A helical minibinder against an anti-sigma factor antagonist

An arginine, long and positively charged, stands out among the mostly small or nonpolar residues of a largely helical site on the anti-sigma factor antagonist of a Planctomycetota bacterium. A 63-residue minibinder faced this site with two helices. All structures were computed, and effects on binding were inferred from them rather than measured.

Target, possibly one domain of the protein: MRKFELKTQIVQKTLCARLSSDVDSGNAVILRSELAKAIQNGPPVVLLDLADVRKMDSAGIAVLVEMHDRLKQEGRQMGLINTPETVRGLLELLGVFEIYADMETGLKATKKLQANWQRLHDPTKPVE

Starting binder: SEVEEIEEFLGEIRQALRDVRSGRDSGDNRDLIYILESFQRRVVRRYRQARRRRRRRRRRRRR

The predicted pose of the binder on its target:
């Protein structure tokens, strides 16, 4: 069984999540569970780091699309960074994802959405 | 081409669905089937859009 790990950190008020291995139908459910936990009550922008992903099948991509749609319904955004050539063509073809070359580019491109989120989703209006 | 690349990807989705459906009947597998079916519908819409764009470009050279 391949070990799957999601390493997360907050950089400039953005959730940066790095996938540690390839994704297939054997671990897509684990990926889904780990991503859902990581994005719950988190920052408005999520950047997924694919530097260590050499192969991602349709099950893995379907999970990412599901998470993208959940975030979008909340006025949030998911972007992809460090996307290897082996998976980039297909991800670009789908036209679902915002794809950035690296973390610096992704952080720069999403600053306006982050600032707008803060204005519209004032943290003084809590839902416990 | 864009249209042919999407067709290949639809084939991959069909294969993934066959693989999961032939496995154990579990809650996790049912969730994955649902996710894959929803994803398949999205990719079919993309395919149809790509075919329409190609048809419109071919028509514009006629008078």
């Amino acid at each position: 069984m391949r070990k799957f790990e999601l390493k997360t950190q907050i950089v400039q008020k953005t959730l940066c999540a790095r996938l540690s291995s390839d994704v297939d139908s054997g671990n897509a459910v684990i990926l889904r569970s780990e991503l859902a936990k990581a994005i719950q009550n988190g920052p408005p922008v999520v950047l997924l780091d694919l530097a260590d992903v050499r192969k991602m099948d349709s099950a893995g991509i379907a999970v990412l699309v599901e998470m993208h749609d959940r975030l979008k319904q909340e006025g949030r955004q998911m972007g992809l960074i460090n996307t290897p050539e082996t998976v980039r063509g297909l991800l670009e073809l789908l036209g679902v994802f915002e794809i950035y070359a690296d973390m610096e580019t992704g952080l720069k491109a999403t600053k306006k959405l982050q600032a707008n989120w803060q204005r519209l989703h004032d943290p003084t209006k809590p839902v416990e | 081409s864009e249209v042919e690349e999407i067709e290949e990807f639809l084939g991959e989705i069909r294969q993934a669905l066959r693989d999961v459906r032939s496995g154990r009947d579990s809650g996790d597998n049912r969730d994955l089937i649902y996710i894959l079916e929803s994803f398949q519908r999205r990719v079919v819409r993309r395919y149809r859009q790509a075919r329409r764009r190609r048809r419109r470009r071919r028509r514009r050279r006629r008078r």

Each mutant was compared with the working design, the best obtained up to that point.

The Ile35→Trp mutant was examined first, and predicted binding was greatly diminished. On the binder's second helix, Ile35 had rested against target Arg32, Ala62 and Glu66. The mutant could not be placed reliably, perhaps because the indole was too bulky.

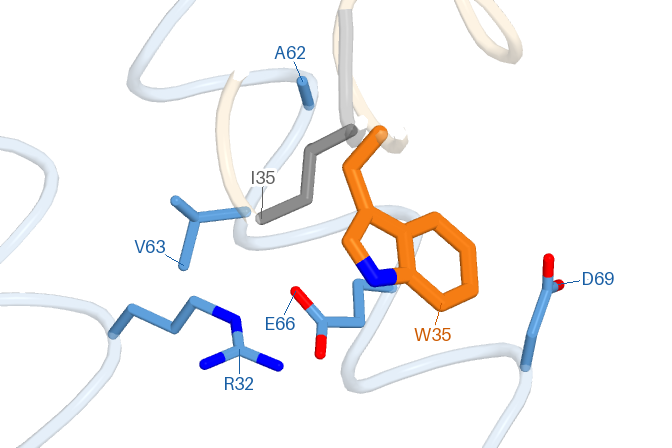
Ile35→Trp near target Arg32, Ala62 and Glu66, with the old side chain gray, the new one orange and target residues blue. The close-ups each come from a single predicted structure, whose polar contacts are dashed; the text follows the consensus of the predictions, so the two can differ.

For the neighboring Leu36→Lys, the computed verdict was much worse. Leucine had only grazed target Ser58, Ala59 and Ala62, yet the complex became uncertain. These small, uncharged residues presumably offered nothing to compensate a charge.

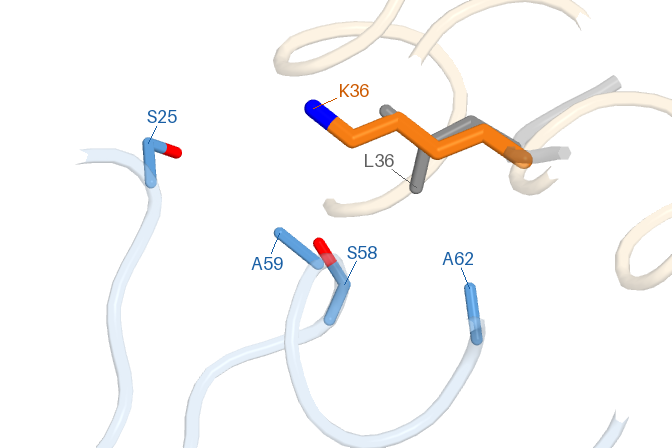
Leu36→Lys near target Ser58, Ala59 and Ala62.

With Arg42→Tyr, predicted affinity fell. The second-helix arginine had lain against target Val65 and Val96 and formed a salt bridge with Asp69. Tyrosine kept only Val96, suggesting that the charge pair mattered.

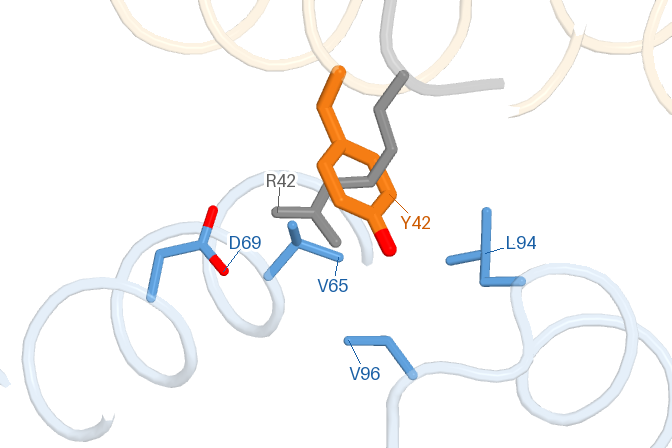
Arg42→Tyr with target Val65, Asp69 and Val96.

Glu2→Asp, at the start of the first helix, left modelled binding essentially unaffected. Either acid touched target Leu93. Elsewhere, binder Leu36 settled against target Ala59 and binder Arg42 left target Val96. The replacement was not kept.

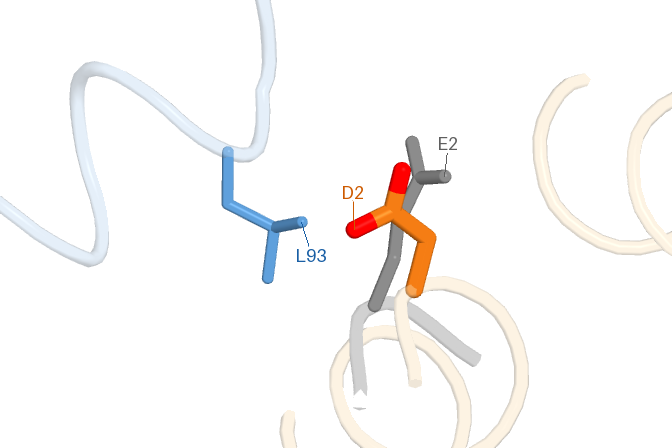
Glu2→Asp beside target Leu93.

Phe39→Gln was computed to be far worse. From the second helix, the ring had covered target Ile61, Ala62, Val65 and Leu94. Glutamine gave no dependable binding geometry, probably because a polar amide substitutes poorly on so hydrophobic a surface.

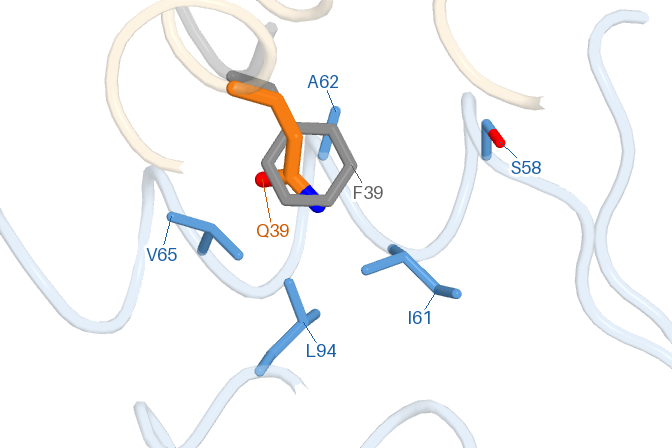
Phe39→Gln with target Ile61, Ala62, Val65 and Leu94.

For Phe9→Arg/Ile35→Thr/Leu36→Ala, predicted affinity dropped steeply. First-helix Phe9 had packed against target Ser58, Ile61, Leu90 and Leu94. The mutant put a charge there and trimmed the hydrophobic face of the second helix. Its position on the target was unresolved, and no single replacement could be blamed.

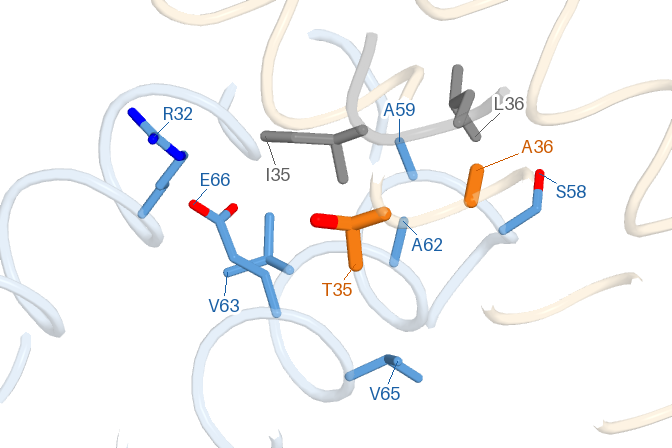
Ile35→Thr and Leu36→Ala near target Arg32, Ala59 and Ala62.

Asp31→Leu, on the second helix, enhanced predicted binding. Aspartate had formed a salt bridge with target Arg32; leucine packed against that arginine instead, while binder Ile35 lost touch with target Glu66. Exposed ion pairs compete with water, so covering the arginine's hydrocarbon stem may have been worth more. This mutant became the working design.

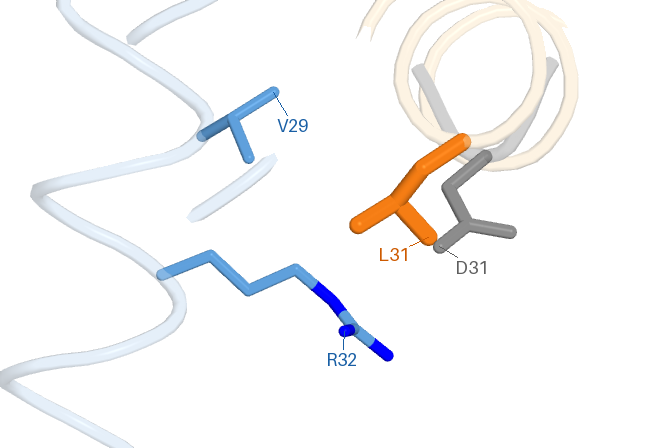
Asp31→Leu with target Val29 and Arg32.

Leu32→Pro/Arg42→Lys/Arg46→Met came out far worse in the prediction. Binder position 32 traded target Ser25 for Arg32, and proline may have strained the second helix. Lys42 preserved the contacts with target Val65 and Asp69. Met46 lay against target Leu93 and Leu94 but lacked the arginine's hydrogen bonds to their backbone. Binder Leu31 gained contacts while Phe9, Asp28 and Ile35 lost some, leaving the cause unassigned.

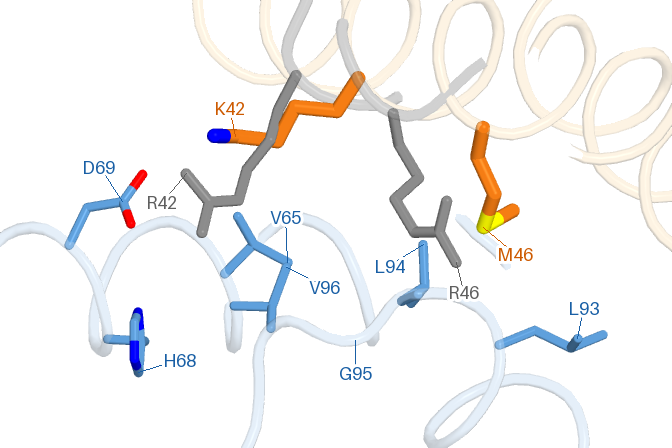
Arg42→Lys and Arg46→Met near target Val65, Asp69, Leu93 and Leu94.

With Leu36→Phe, expected affinity declined. The ring pressed on target Ser58 and Ala59, which leucine had merely brushed, and binder Leu32 shifted from target Ser25 to Val29. The extra bulk may have disturbed the neighboring fit.

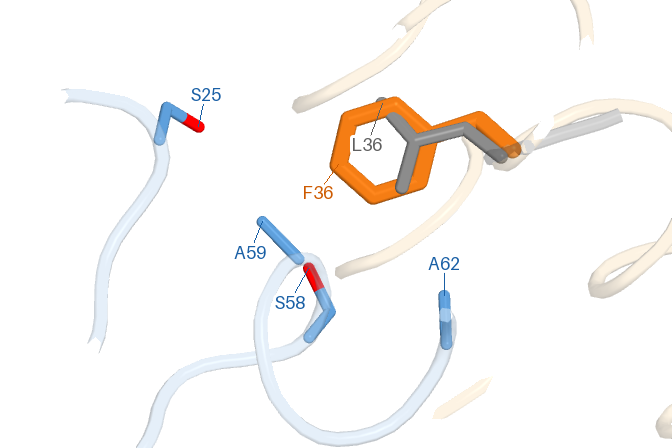
Leu36→Phe with target Ser25, Ser58 and Ala59.

Ile35→Trp was examined again, now alongside Leu31, and modelled binding was sharply diminished. Isoleucine had contacted target Arg32, Ala62 and Val63. Tryptophan left Ala62, spread to Val29 and Glu66, and hydrogen-bonded to the latter, but binder Leu31 lost target Arg32. A wider reach apparently could not replace a compact fit.

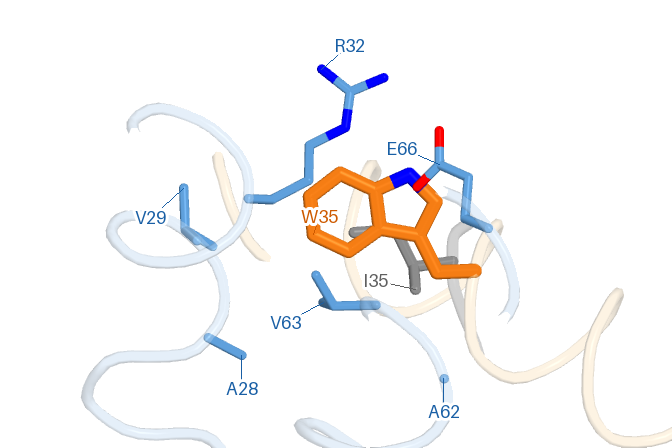
Ile35→Trp among target Val29, Arg32, Ala62, Val63 and Glu66.

The computed verdict on Phe9→Met/Leu31→Ala/Arg42→Tyr was much worse. Met9 gave up target Ser58 and Ile61 while gaining Leu93. Ala31 scarcely reached target Arg32, and Tyr42 exchanged Val65 and the Asp69 salt bridge for Val96. Binder Arg46 also lost its hydrogen bond to target Leu93. Several of these losses may have contributed.

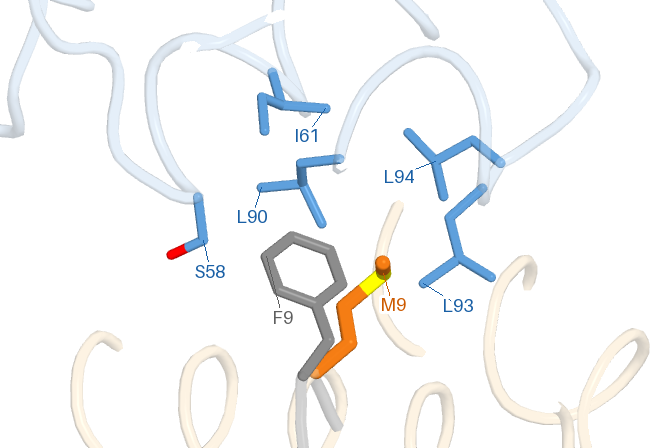
Phe9→Met with target Ser58, Ile61, Leu90, Leu93 and Leu94.

For Leu32→Val, predicted affinity decreased. Leucine had rested on target Ser25, whereas valine only skimmed Ser25, Val29 and Ala59. Shorter reach and valine's weaker preference for helices were both plausible causes.

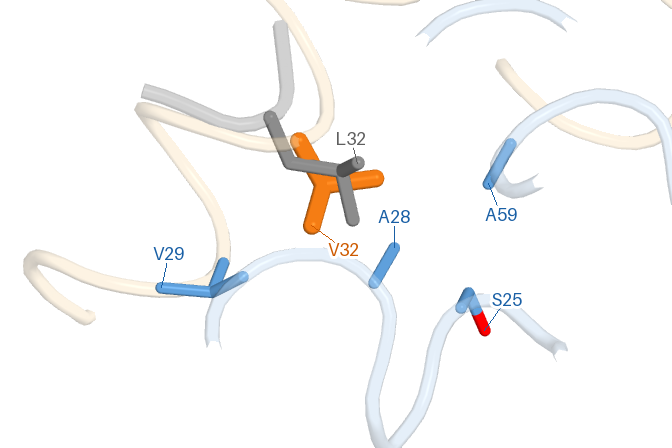
Leu32→Val near target Ser25, Val29 and Ala59.

Glu5→Trp/Asp28→Phe/Leu32→Tyr greatly weakened modelled binding. First-helix Glu5 had lightly touched target Leu93, while second-helix Asp28 and Leu32 had met target Val29 and Ser25, respectively. With aromatic rings at all three positions, no trustworthy arrangement emerged, so crowding remained only a conjecture.

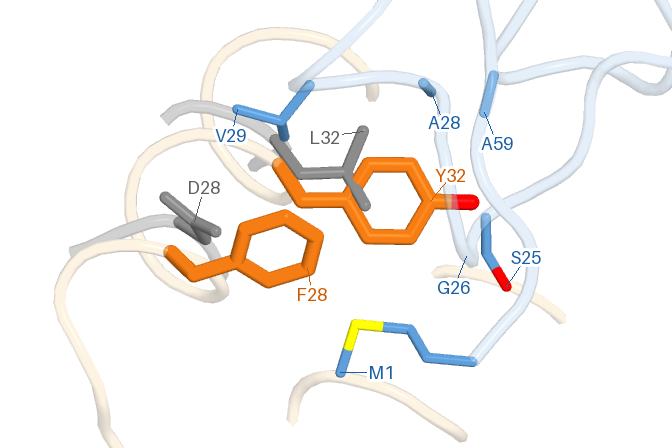
Leu32→Tyr and Asp28→Phe near target Ser25, Ala28 and Val29.

Glu5→Ile/Leu31→Asp/Gln49→Glu was computed to be worse. Ile5 packed on target Leu93, but binder Ile6 lost that contact, and position 49 had no lasting partner before or after. Asp31 restored the salt bridge with target Arg32, while binder Leu32 left target Ser25. The decline agreed with the earlier preference for Leu31, without isolating it.

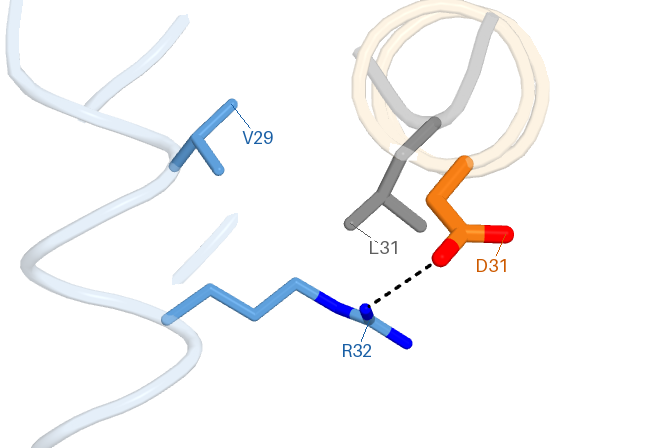
Leu31→Asp with target Val29 and Arg32.

For Ala16→Asn/Asp19→Asn/Arg42→Lys, predicted affinity rose. On the first helix, Ala16 had hardly reached target Ser58; asparagine hydrogen-bonded to both Asp57 and Ser58. Binder Glu12 also engaged Ser58, bonding to its backbone despite approaching the like charge of target Asp57. Position 19 still had no steady contact, and Lys42 retained target Val65 and the Asp69 salt bridge. The new hydrogen bonds offered a plausible explanation, though no replacement was tested alone. All three entered the working design.

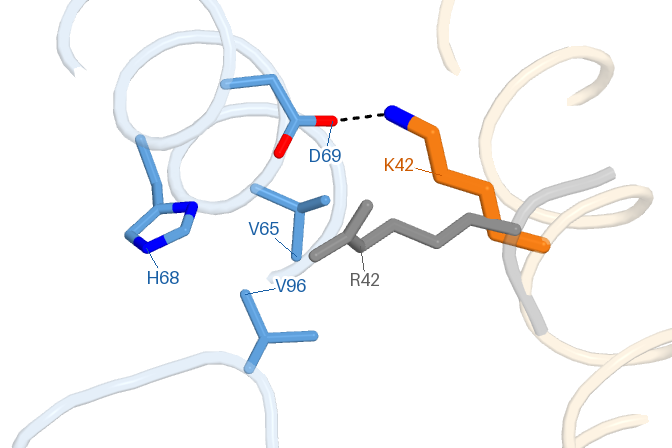
Arg42→Lys with target Val65 and Asp69.

Ile6→Leu had no appreciable effect on modelled binding. Both isomers packed against target Leu93 from the first helix, so their branching seemed unimportant. Isoleucine was retained.

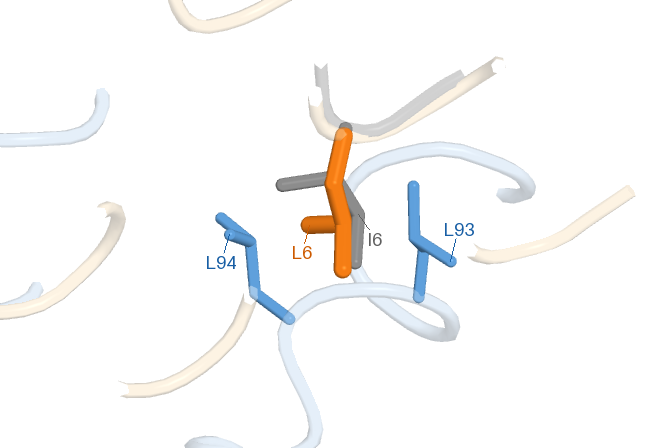
Ile6→Leu beside target Leu93 and Leu94.

Ile13→Thr, also on the first helix, was computed to make little difference. Threonine sat more closely against target Ser58 than isoleucine had, and binder Glu12 and Phe39 made further contacts with that serine. These additions brought no evident gain, and the replacement was set aside.

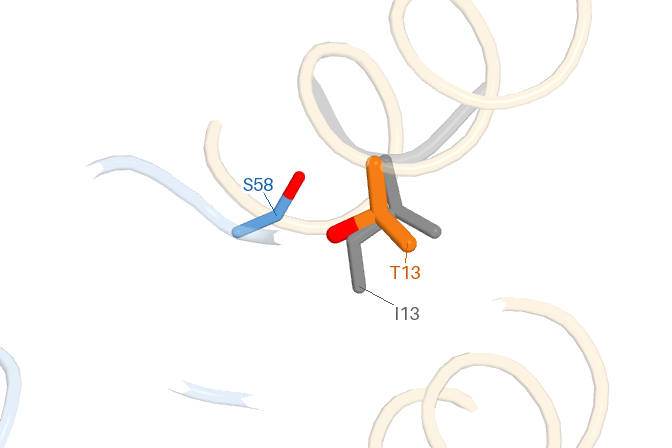
Ile13→Thr beside target Ser58.

With Phe9→Tyr/Asp28→Thr/Leu32→Phe, predicted affinity fell. Tyr9 hydrogen-bonded to the backbone of target Leu90 and reached Gly89 and Leu93, but abandoned Ser58, Ile61 and Leu94. Thr28 kept target Val29, while Phe32 moved from target Ser25 to Ala28, Val29 and Ala59. Binder Asn16 and Arg46 lost hydrogen bonds to target Asp57 and Leu93, respectively. The rings may have shifted the interface, although their separate effects were unknown.

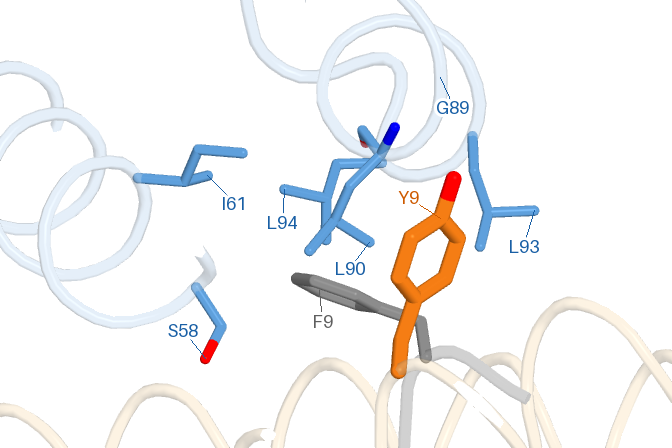
Phe9→Tyr with target Ile61, Gly89, Leu90, Leu93 and Leu94.

The best design overall carried Ala16→Asn/Asp19→Asn/Asp31→Leu/Arg42→Lys. It was predicted to bind far better than the starting binder, with a confidently modelled interface.

Final binder: SEVEEIEEFLGEIRQNLRNVRSGRDSGDNRLLIYILESFQRKVVRRYRQARRRRRRRRRRRRR

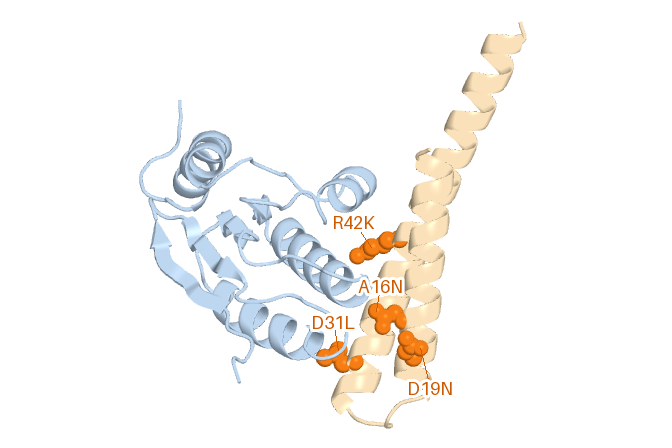
The final complex, with the target pale blue, the binder pale orange and side chains that differ from the start as orange spheres.

The predictions favored a hydrophobic center, with binder Phe9 and Phe39 covering the target surface formed by Ile61, Ala62, Val65, Leu90 and Leu94, although Phe9 was never varied alone. Beside it, they favored medium-sized aliphatic side chains on the binder: Ile35 over target Ala62 and Val63, Leu36 at Ser58 and Ala59, Leu32 at Ser25, and Leu31, rather than an acid, against Arg32.

Around the rim, the favored binder placed a positive residue at 42 opposite target Asp69, Arg46 at the backbone of target Leu93, and Asn16 at target Asp57 and Ser58, the last two supported only by combined mutants. Binder positions 2, 6 and 13 tolerated the modest changes tried. The computed outcomes argued against glutamine at 39, lysine at 36, tyrosine at 42, valine at 32, and large rings at 35 or 36, even where those rings added contacts.